The binder covers a patch of the ribosomal silencing factor RsfS where a beta sheet meets short helical segments and loops. Aromatic and aliphatic side chains fill much of this surface, acidic residues sit along the strands, and a loop carrying threonine and serine offers hydrogen bonds. The binder is a 70-residue helical miniprotein that meets the patch with its first and third helices.

Every structure and outcome here is computed, and none is measured.

The target sequence: METIEKAKMLFNILNERKAVDPVLIEVTGITSIADYFIIASGSSTRQVQAITRHLEKRMREAGIKPLGIEGEQNAQWVLMDYGDVIIHIFYEDVRKFYDLEGLWVDAPRLEAKDLP

The starting binder: DLKQFFEAQKLVNEALDAARATDSEKELIRIVNDTIKELEELAAQGNKPAVMYIRVLKVKGRVAAEKFDN

Predicted complex (target, then binder):
């Protein structure tokens, strides 16, 4: 599966689960760890965990496994690494503190309708 | 802070290059662990990008090491 198609699938699944303010950022050439970041929030740590489990389940049904998942137990900041796409699911207050989006202010933002 | 971002990114880029160049599981684990320690020092100084990179390296380092366990 091409990277952009995987990113679109992940982003759409986040919207299905009503993740708060999902953002898709193209980071190719800006950092070496991925091509895309997806950043979203849950309004509670329970919602962060539910979003994480739903995303993993839906991707597994599509035959795609993450390389790993970090932080699911505390659910303050969950990182799901799908190789060339990395998902950050934050509890809302924690998202504001780290402000990862501000680090990539110059990176293109993509919306689901802009993806193939 | 752009300076903090570039400091963390430089460490990660150097570590990934070194990791690609090695065919030793022991050396790969050492590179990843040493890089995480350096990033932890930056994170303790308030470098927020370093925190993200630590988490990514824990995942990607484990996966890279698994290639030697086959």
């Amino acid at each position: 599966m091409e990277t952009i198609e995987k990113a679109k699938m992940l982003f759409n699944i986040l919207n299905e689960r009503k993740a708060v303010d999902p953002v898709l950022i193209e980071v190719t050439g800006i950092t070496s760890i991925a091509d895309y970041f997806i950043i979203a929030s849950g309004s509670s740590t329970r919602q962060v965990q539910a979003i994480t489990r739903h995303l993993e389940k839906r991707m597994r049904e599509a035959g795609i496994k993450p390389l790993g998942i970090e932080g699911e137990q505390n659910a303050q900041w969950v990182l799901m690494d799908y190789g060339d796409v990395i998902i950050h699911i934050f509890y809302e207050d924690v998202r504001k503190f780290y402000d990862l989006e501000g680090l990539w202010v110059d990176a293109p933002r993509l919306e689901a309708k802009d993806l193939p | 802070d752009l300076k903090q971002f570039f400091e963390a990114q430089k460490l990660v880029n150097e570590a990934l290059d070194a990791a690609r160049a090695t065919d030793s599981e022991k050396e790969l684990i050492r590179i990843v662990n040493d890089t995480i320690k350096e990033l932890e020092e930056l994170a303790a100084q308030g470098n927020k990008p370093a925190v993200m990179y630590i988490r990514v390296l824990k995942v990607k380092g484990r996966v890279a090491a698994e290639k030697f366990d086959n």

At the start, the binder's helix 3 lays V51, M52, V56 and V59 across the target, with M52 among the rings of target F37, W77 and H88. Helix 1 reaches target W104 and the loop around target S32. Each candidate makes one or more replacements in the incumbent, the best binder so far, and is compared with it.

Under A64->V and N70->Q, the predicted interface becomes neither stronger nor weaker. Binder position 64 lies in helix 3 and position 70 in the terminal loop, and neither keeps up a contact with the target before or after. Binder M52 picks up some packing against target I33, to no evident effect. The starting design remains the incumbent.

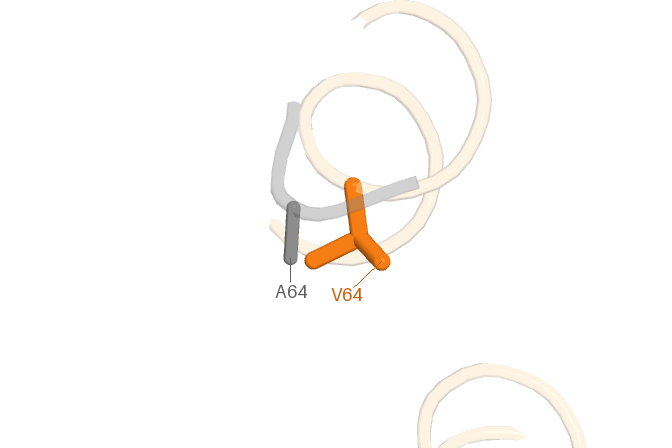
A64->V has no target residue near enough to draw; close-ups show the old side chain in gray, the new one in orange and any target residues in blue. Dashes in these pictures mark polar contacts in a single prediction; some don't hold up in repeat predictions, and the text doesn't count them.

Against the target, K60->E makes for a worse predicted binder. The lysine, on helix 3, rests against target I33, forms a salt bridge with D81 and hydrogen bonds to the backbone of G83. The glutamate version cannot be placed reliably, so its contacts are unknown, but bringing a negative charge toward target D81 is a plausible source of trouble.

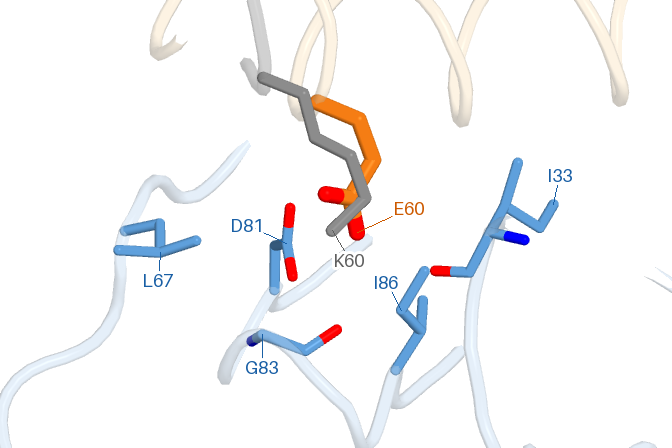
K60->E is shown with target I33, L67, D81, G83 and I86.

Predicted binding with K60->R improves. Arginine keeps the salt bridge to target D81 and the bond to the G83 backbone, and where lysine simply leaned on target I33, it hydrogen bonds to that residue's backbone. Its broad guanidinium group can donate in several directions, which probably suits a site with an acid and backbone oxygens close together. This candidate becomes the incumbent.

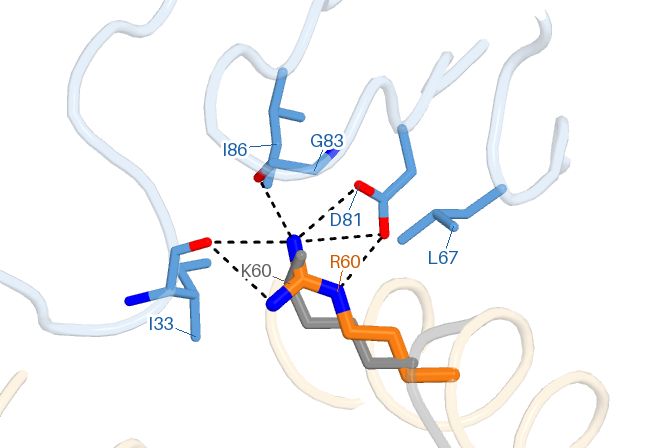
K60->R appears beside target residues including I33, D81 and G83.

Grafting V56->N onto the incumbent greatly loosens its modelled grip. The valine, midway along helix 3, sits against target I33, whereas asparagine only grazes target I33, L79 and I86. These hydrocarbon side chains have no hydrogen bonds to offer an amide, so the asparagine likely gives up water and gets little in return.

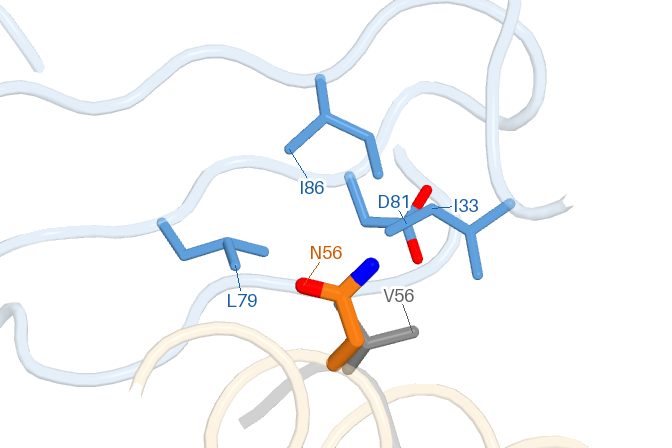
V56->N is shown among target I33, L79, D81 and I86.

If I had to sum up the prediction for P49->I with R60->H, it'd be much worse. Early in helix 3, isoleucine keeps the proline's contact with target L103 and adds W104. At binder position 60, histidine hydrogen bonds to target D81 but gives up the salt bridge and the backbone bonds to I33 and G83. The short, mostly neutral histidine is the natural suspect, though the two replacements cannot be judged separately.

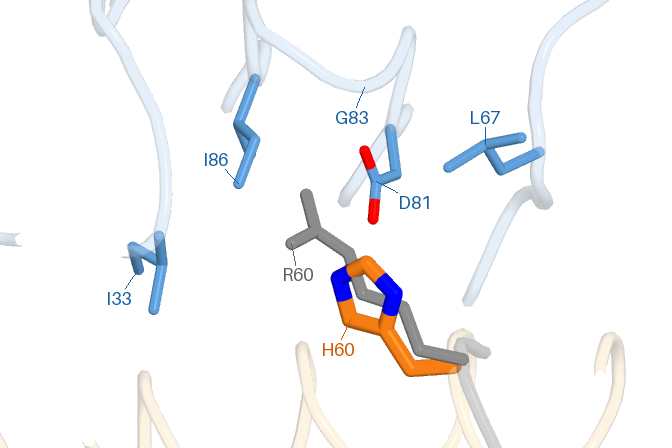
R60->H is shown with target I33, L67, D81, G83 and I86.

R55->K is a large gain for predicted binding. At this helix 3 position, both residues lie against target E70 and W77 and hydrogen bond to the W77 backbone, but lysine also reaches target L79. Since the charge is unchanged, the benefit probably comes from fit, with the slimmer chain settling more comfortably against the sheet. K55 joins R60 in the incumbent.

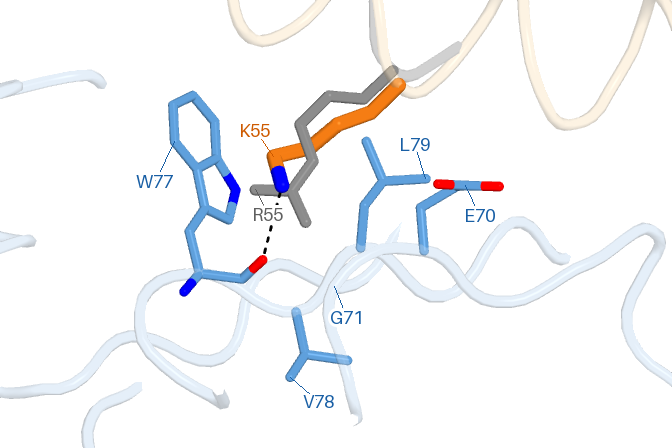
R55->K is shown against target E70, G71, W77, V78 and L79.

Under R60->M, the interface is expected to become far weaker. Methionine is long and flexible, but it can supply neither arginine's salt bridge to target D81 nor its hydrogen bonds to the backbone of I33 and G83. No dependable bound arrangement emerges for this candidate. The likely lesson is that length alone does not satisfy this polar site.

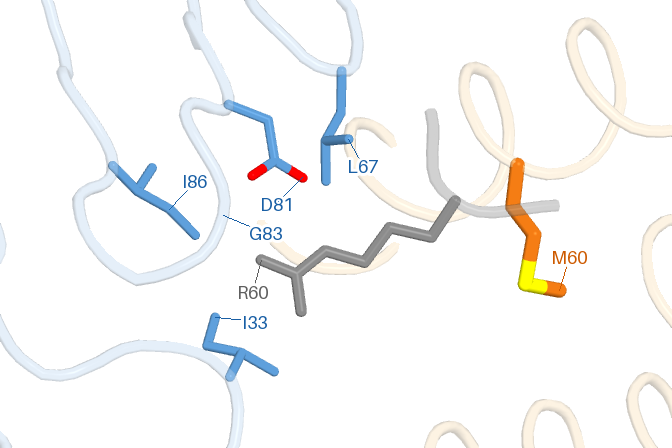
R60->M is laid onto the earlier design's pose, with target I33, L67, D81, G83 and I86.

Against the target, M52->F with K55->E makes for a far worse binder in the prediction. In the middle of helix 3, phenylalanine gains target L79 and I86 but loses W77. The glutamate touches target L79, loses the lysine's hold on W77 and brings a negative charge close to E70. Binder K48 also stops packing against target F97 and Y98. Charge repulsion may well contribute, although the bulky ring arrives at the same time.

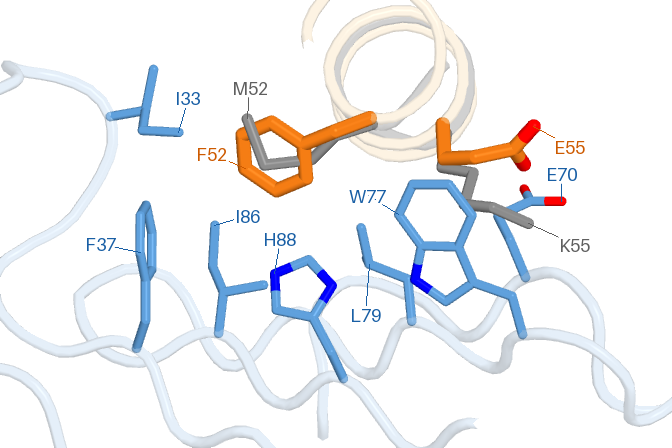
M52->F and K55->E are shown with target I33, F37, E70, W77, L79, I86 and H88.

Computed binding with Y53->R worsens sharply. The local contacts do not explain it, since arginine on helix 3 hydrogen bonds to target T31 and rests on I33 just as tyrosine does. The differences appear on helix 1, where binder Q9 loses its packing and backbone bond with target S32, and binder F5 trades target L103 for T31. The arginine may be unsettling how the neighboring helix sits.

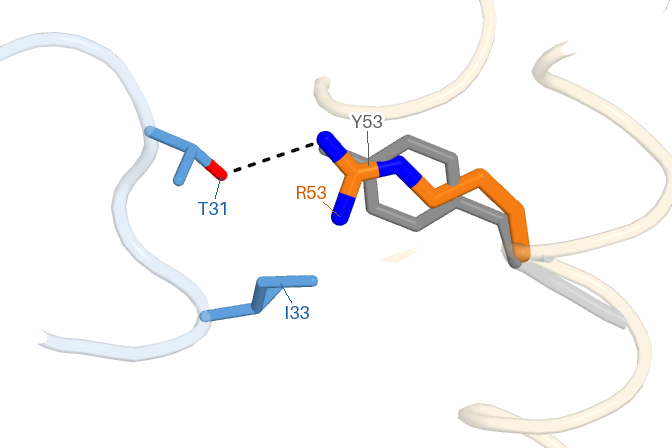
Y53->R appears next to target T31 and I33.

Grafting M52->F and K55->L onto the incumbent loosens its predicted grip. Here phenylalanine keeps all of the methionine's partners and adds target L79 and I86, a reminder that touching more residues need not mean fitting better. Leucine lies against target W77 and L79, without the lysine's backbone bond or its contact with target E70. The setback is milder than when binder F52 is paired with E55, which suggests that an acid at position 55 carries a cost of its own.

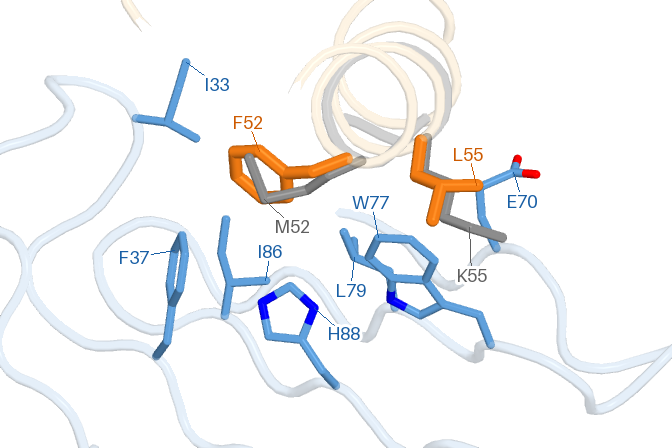
M52->F and K55->L are shown among target residues including F37, E70, W77, L79 and I86.

In a word, the forecast for Q9->E with Y53->M is better. On helix 1, glutamate preserves the glutamine's hydrogen bonds to target T31 and S32, including the one to the S32 backbone. Methionine gives up the tyrosine's bond to target T31 but stays against I33. Elsewhere, binder L2 gains target L103 and binder F5 gains target T31, while binder M52 and V56 ease away from target I33.

A carboxylate may be a better acceptor for this loop's hydroxyls and backbone, or the flexible methionine may let helix 1 settle in. Neither replacement is tested alone, and both pass into the incumbent.

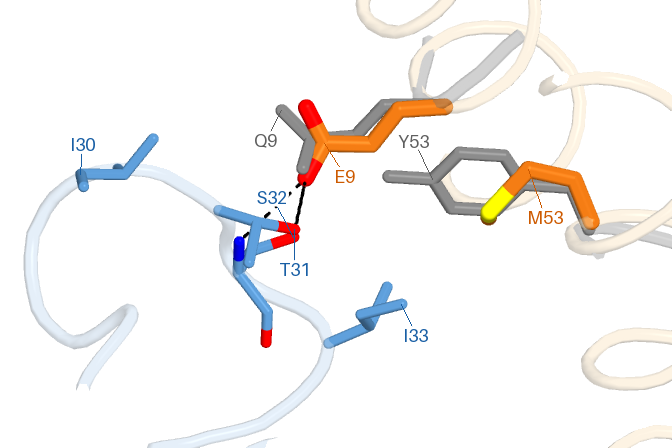
Q9->E and Y53->M are shown with target I30, T31, S32 and I33.

K58->H is predicted to be binding-neutral. The lysine on helix 3 lies against target E70, and histidine keeps that contact while adding a hydrogen bond. The new bond may do no more than replace one with water or offset the lost positive charge. The incumbent keeps K58.

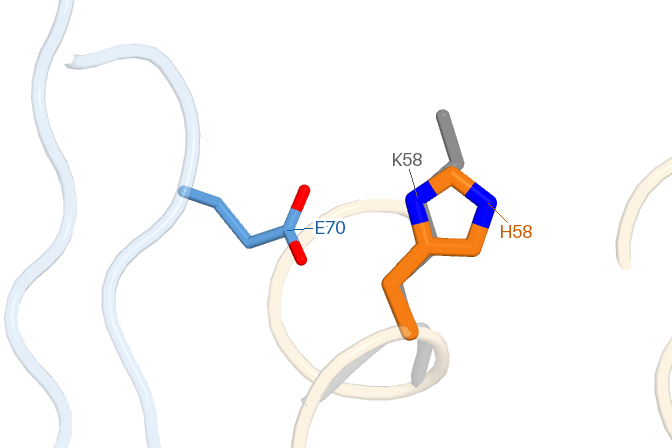
K58->H is shown beside target E70.

Under F6->M and E9->N, the modelled interface becomes weaker. Both lie on helix 1, where position 6 only brushes target I30 with either side chain. Asparagine still bonds to target T31 but no longer to S32, and binder L2 slips off target L103. The shorter side chain at position 9 probably cannot span the loop as well, though a contribution from position 6 cannot be excluded.

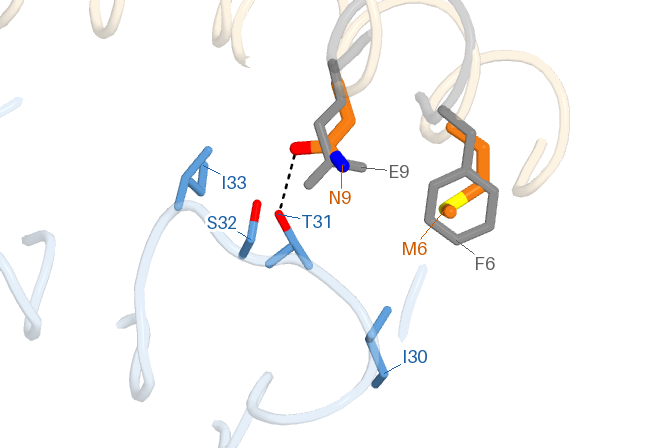
E9->N and F6->M appear with target I30, T31, S32 and I33.

Against the target, L2->G with E9->H is expected to make for a worse binder. Histidine retains the hydrogen bonds to target T31 and S32 and adds packing against T31. Glycine, however, has no side chain to cover target L103 and W104 as leucine does, and binder F5 loses target L103 too. Lost hydrophobic contact and a floppier start to helix 1 could account for this, as could the loss of the charge at position 9.

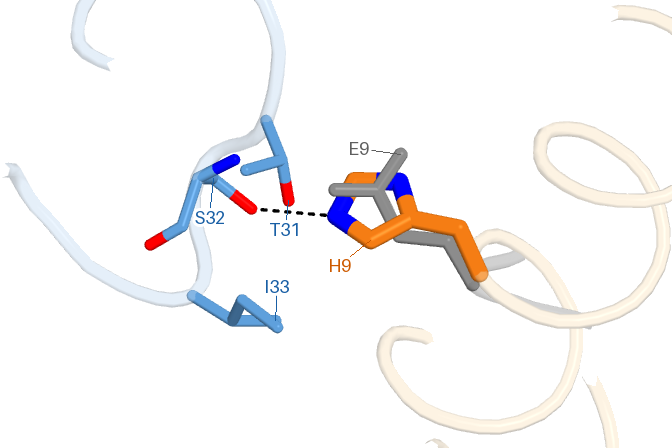
E9->H is shown with target T31, S32 and I33.

Predicted binding with D1->L worsens. The aspartate at the binder's N terminus hardly reaches target L103, while leucine settles against it. That looks favorable, so the contacts leave the result unexplained. One possibility is that aspartate helps stabilize the beginning of helix 1, as acidic residues often do.

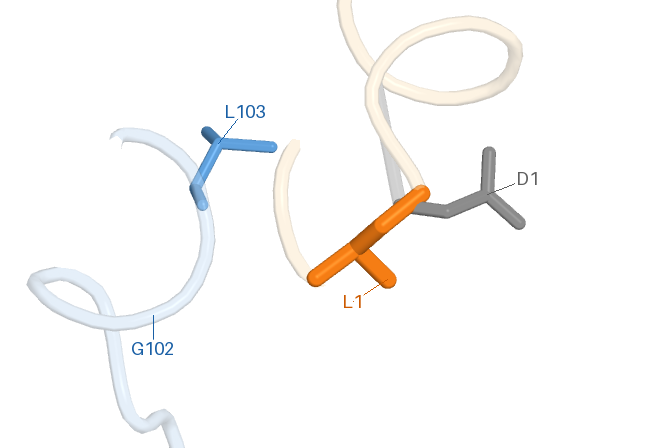
D1->L is shown near target G102 and L103.

Grafting K55->L alone onto the incumbent leaves its computed grip about the same. Leucine loses the hydrogen bond to the target's W77 backbone but still lies against E70, W77 and L79. Packing therefore seems to matter more here than that bond or a positive charge. The result also points to phenylalanine as the liability in the earlier pairing of M52->F with K55->L, though the incumbent has changed since then. K55 stays.

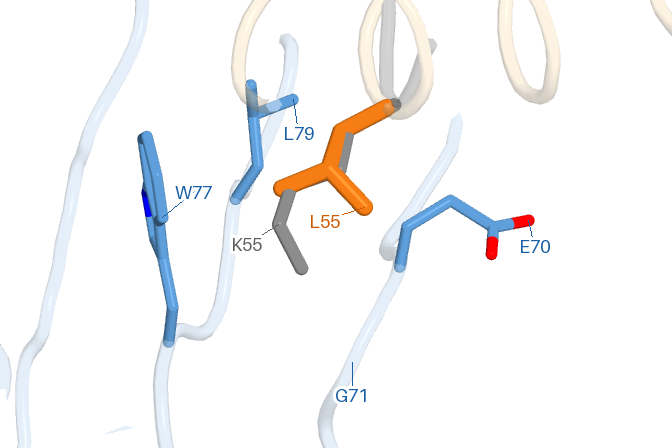
K55->L is shown against target E70, G71, W77 and L79.

My one-word summary of the prediction for V59->N is worse. The valine on helix 3 nestles against target L67, G68, E70 and D81. Asparagine gains a hydrogen bond to the target's G68 backbone but loses L67, and the polar bond apparently does not repay the lost hydrophobic contact and the cost of partly burying an amide.

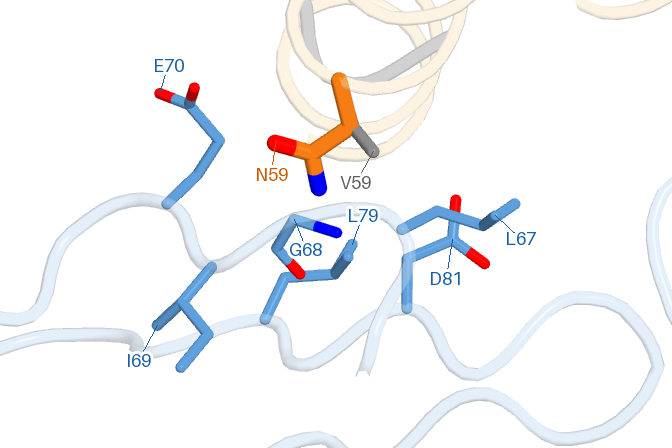
V59->N is shown among target L67, G68, I69, E70, L79 and D81.

K58->R is neutral for predicted binding. Arginine rests against target E70 as lysine does, with the same charge and no new partner. With histidine also making little difference, this helix 3 position appears tolerant, and the incumbent is unchanged.

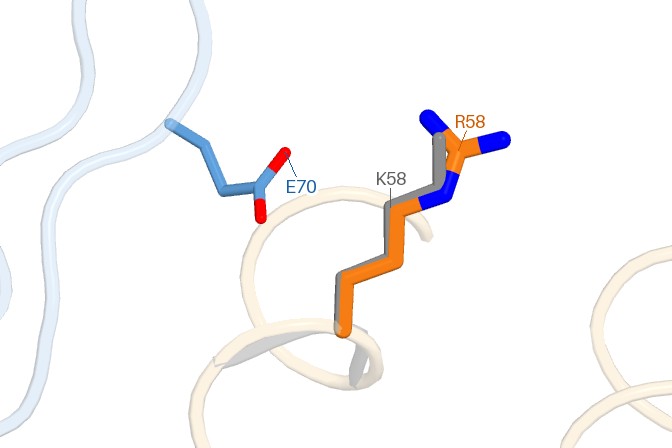
K58->R appears beside target E70.

The best design overall carries Q9->E, Y53->M, R55->K and K60->R. It is predicted to bind far better than the start, and its interface is modelled with confidence.

Its sequence: DLKQFFEAEKLVNEALDAARATDSEKELIRIVNDTIKELEELAAQGNKPAVMMIKVLKVRGRVAAEKFDN

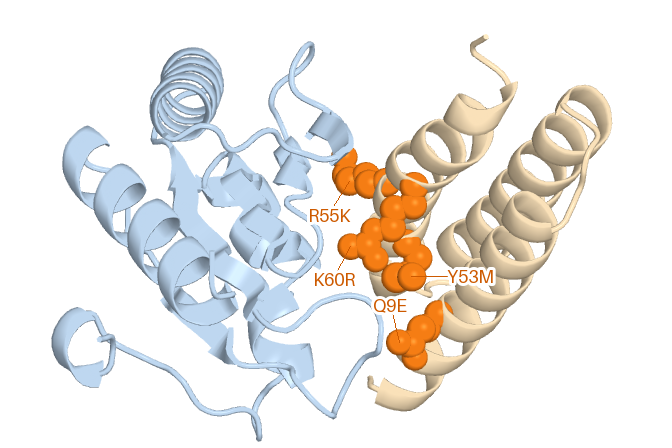
The whole final complex has the target in pale blue and the binder in pale orange, with side chains that differ from the start as orange spheres.

Against RsfS, the predictions favor a hydrophobic stripe along the binder's helix 3. Flexible M52 sits among target F37, W77, H88 and L100, and valine is preferred to asparagine at binder positions 56 and 59. Position 55 does best with lysine or leucine, whose aliphatic portions lie against target W77 and L79. Position 60 favors arginine, which engages target D81 and the nearby backbone together, while position 58 accepts lysine, histidine or arginine.

On helix 1, the favored arrangement has binder L2 and F5 covering target L103 and W104. Binder E9 hydrogen bonds to target T31 and S32, in combination with M53 from helix 3 resting on target I33.

The predictions argue against an acid at binder position 55 or 60, an uncharged residue at 60, arginine at 53, leucine at 1 and, less certainly, phenylalanine at 52. Overall they favor well-fitted nonpolar side chains over the target's sheet, with polar groups placed where its loops and D81 can answer them.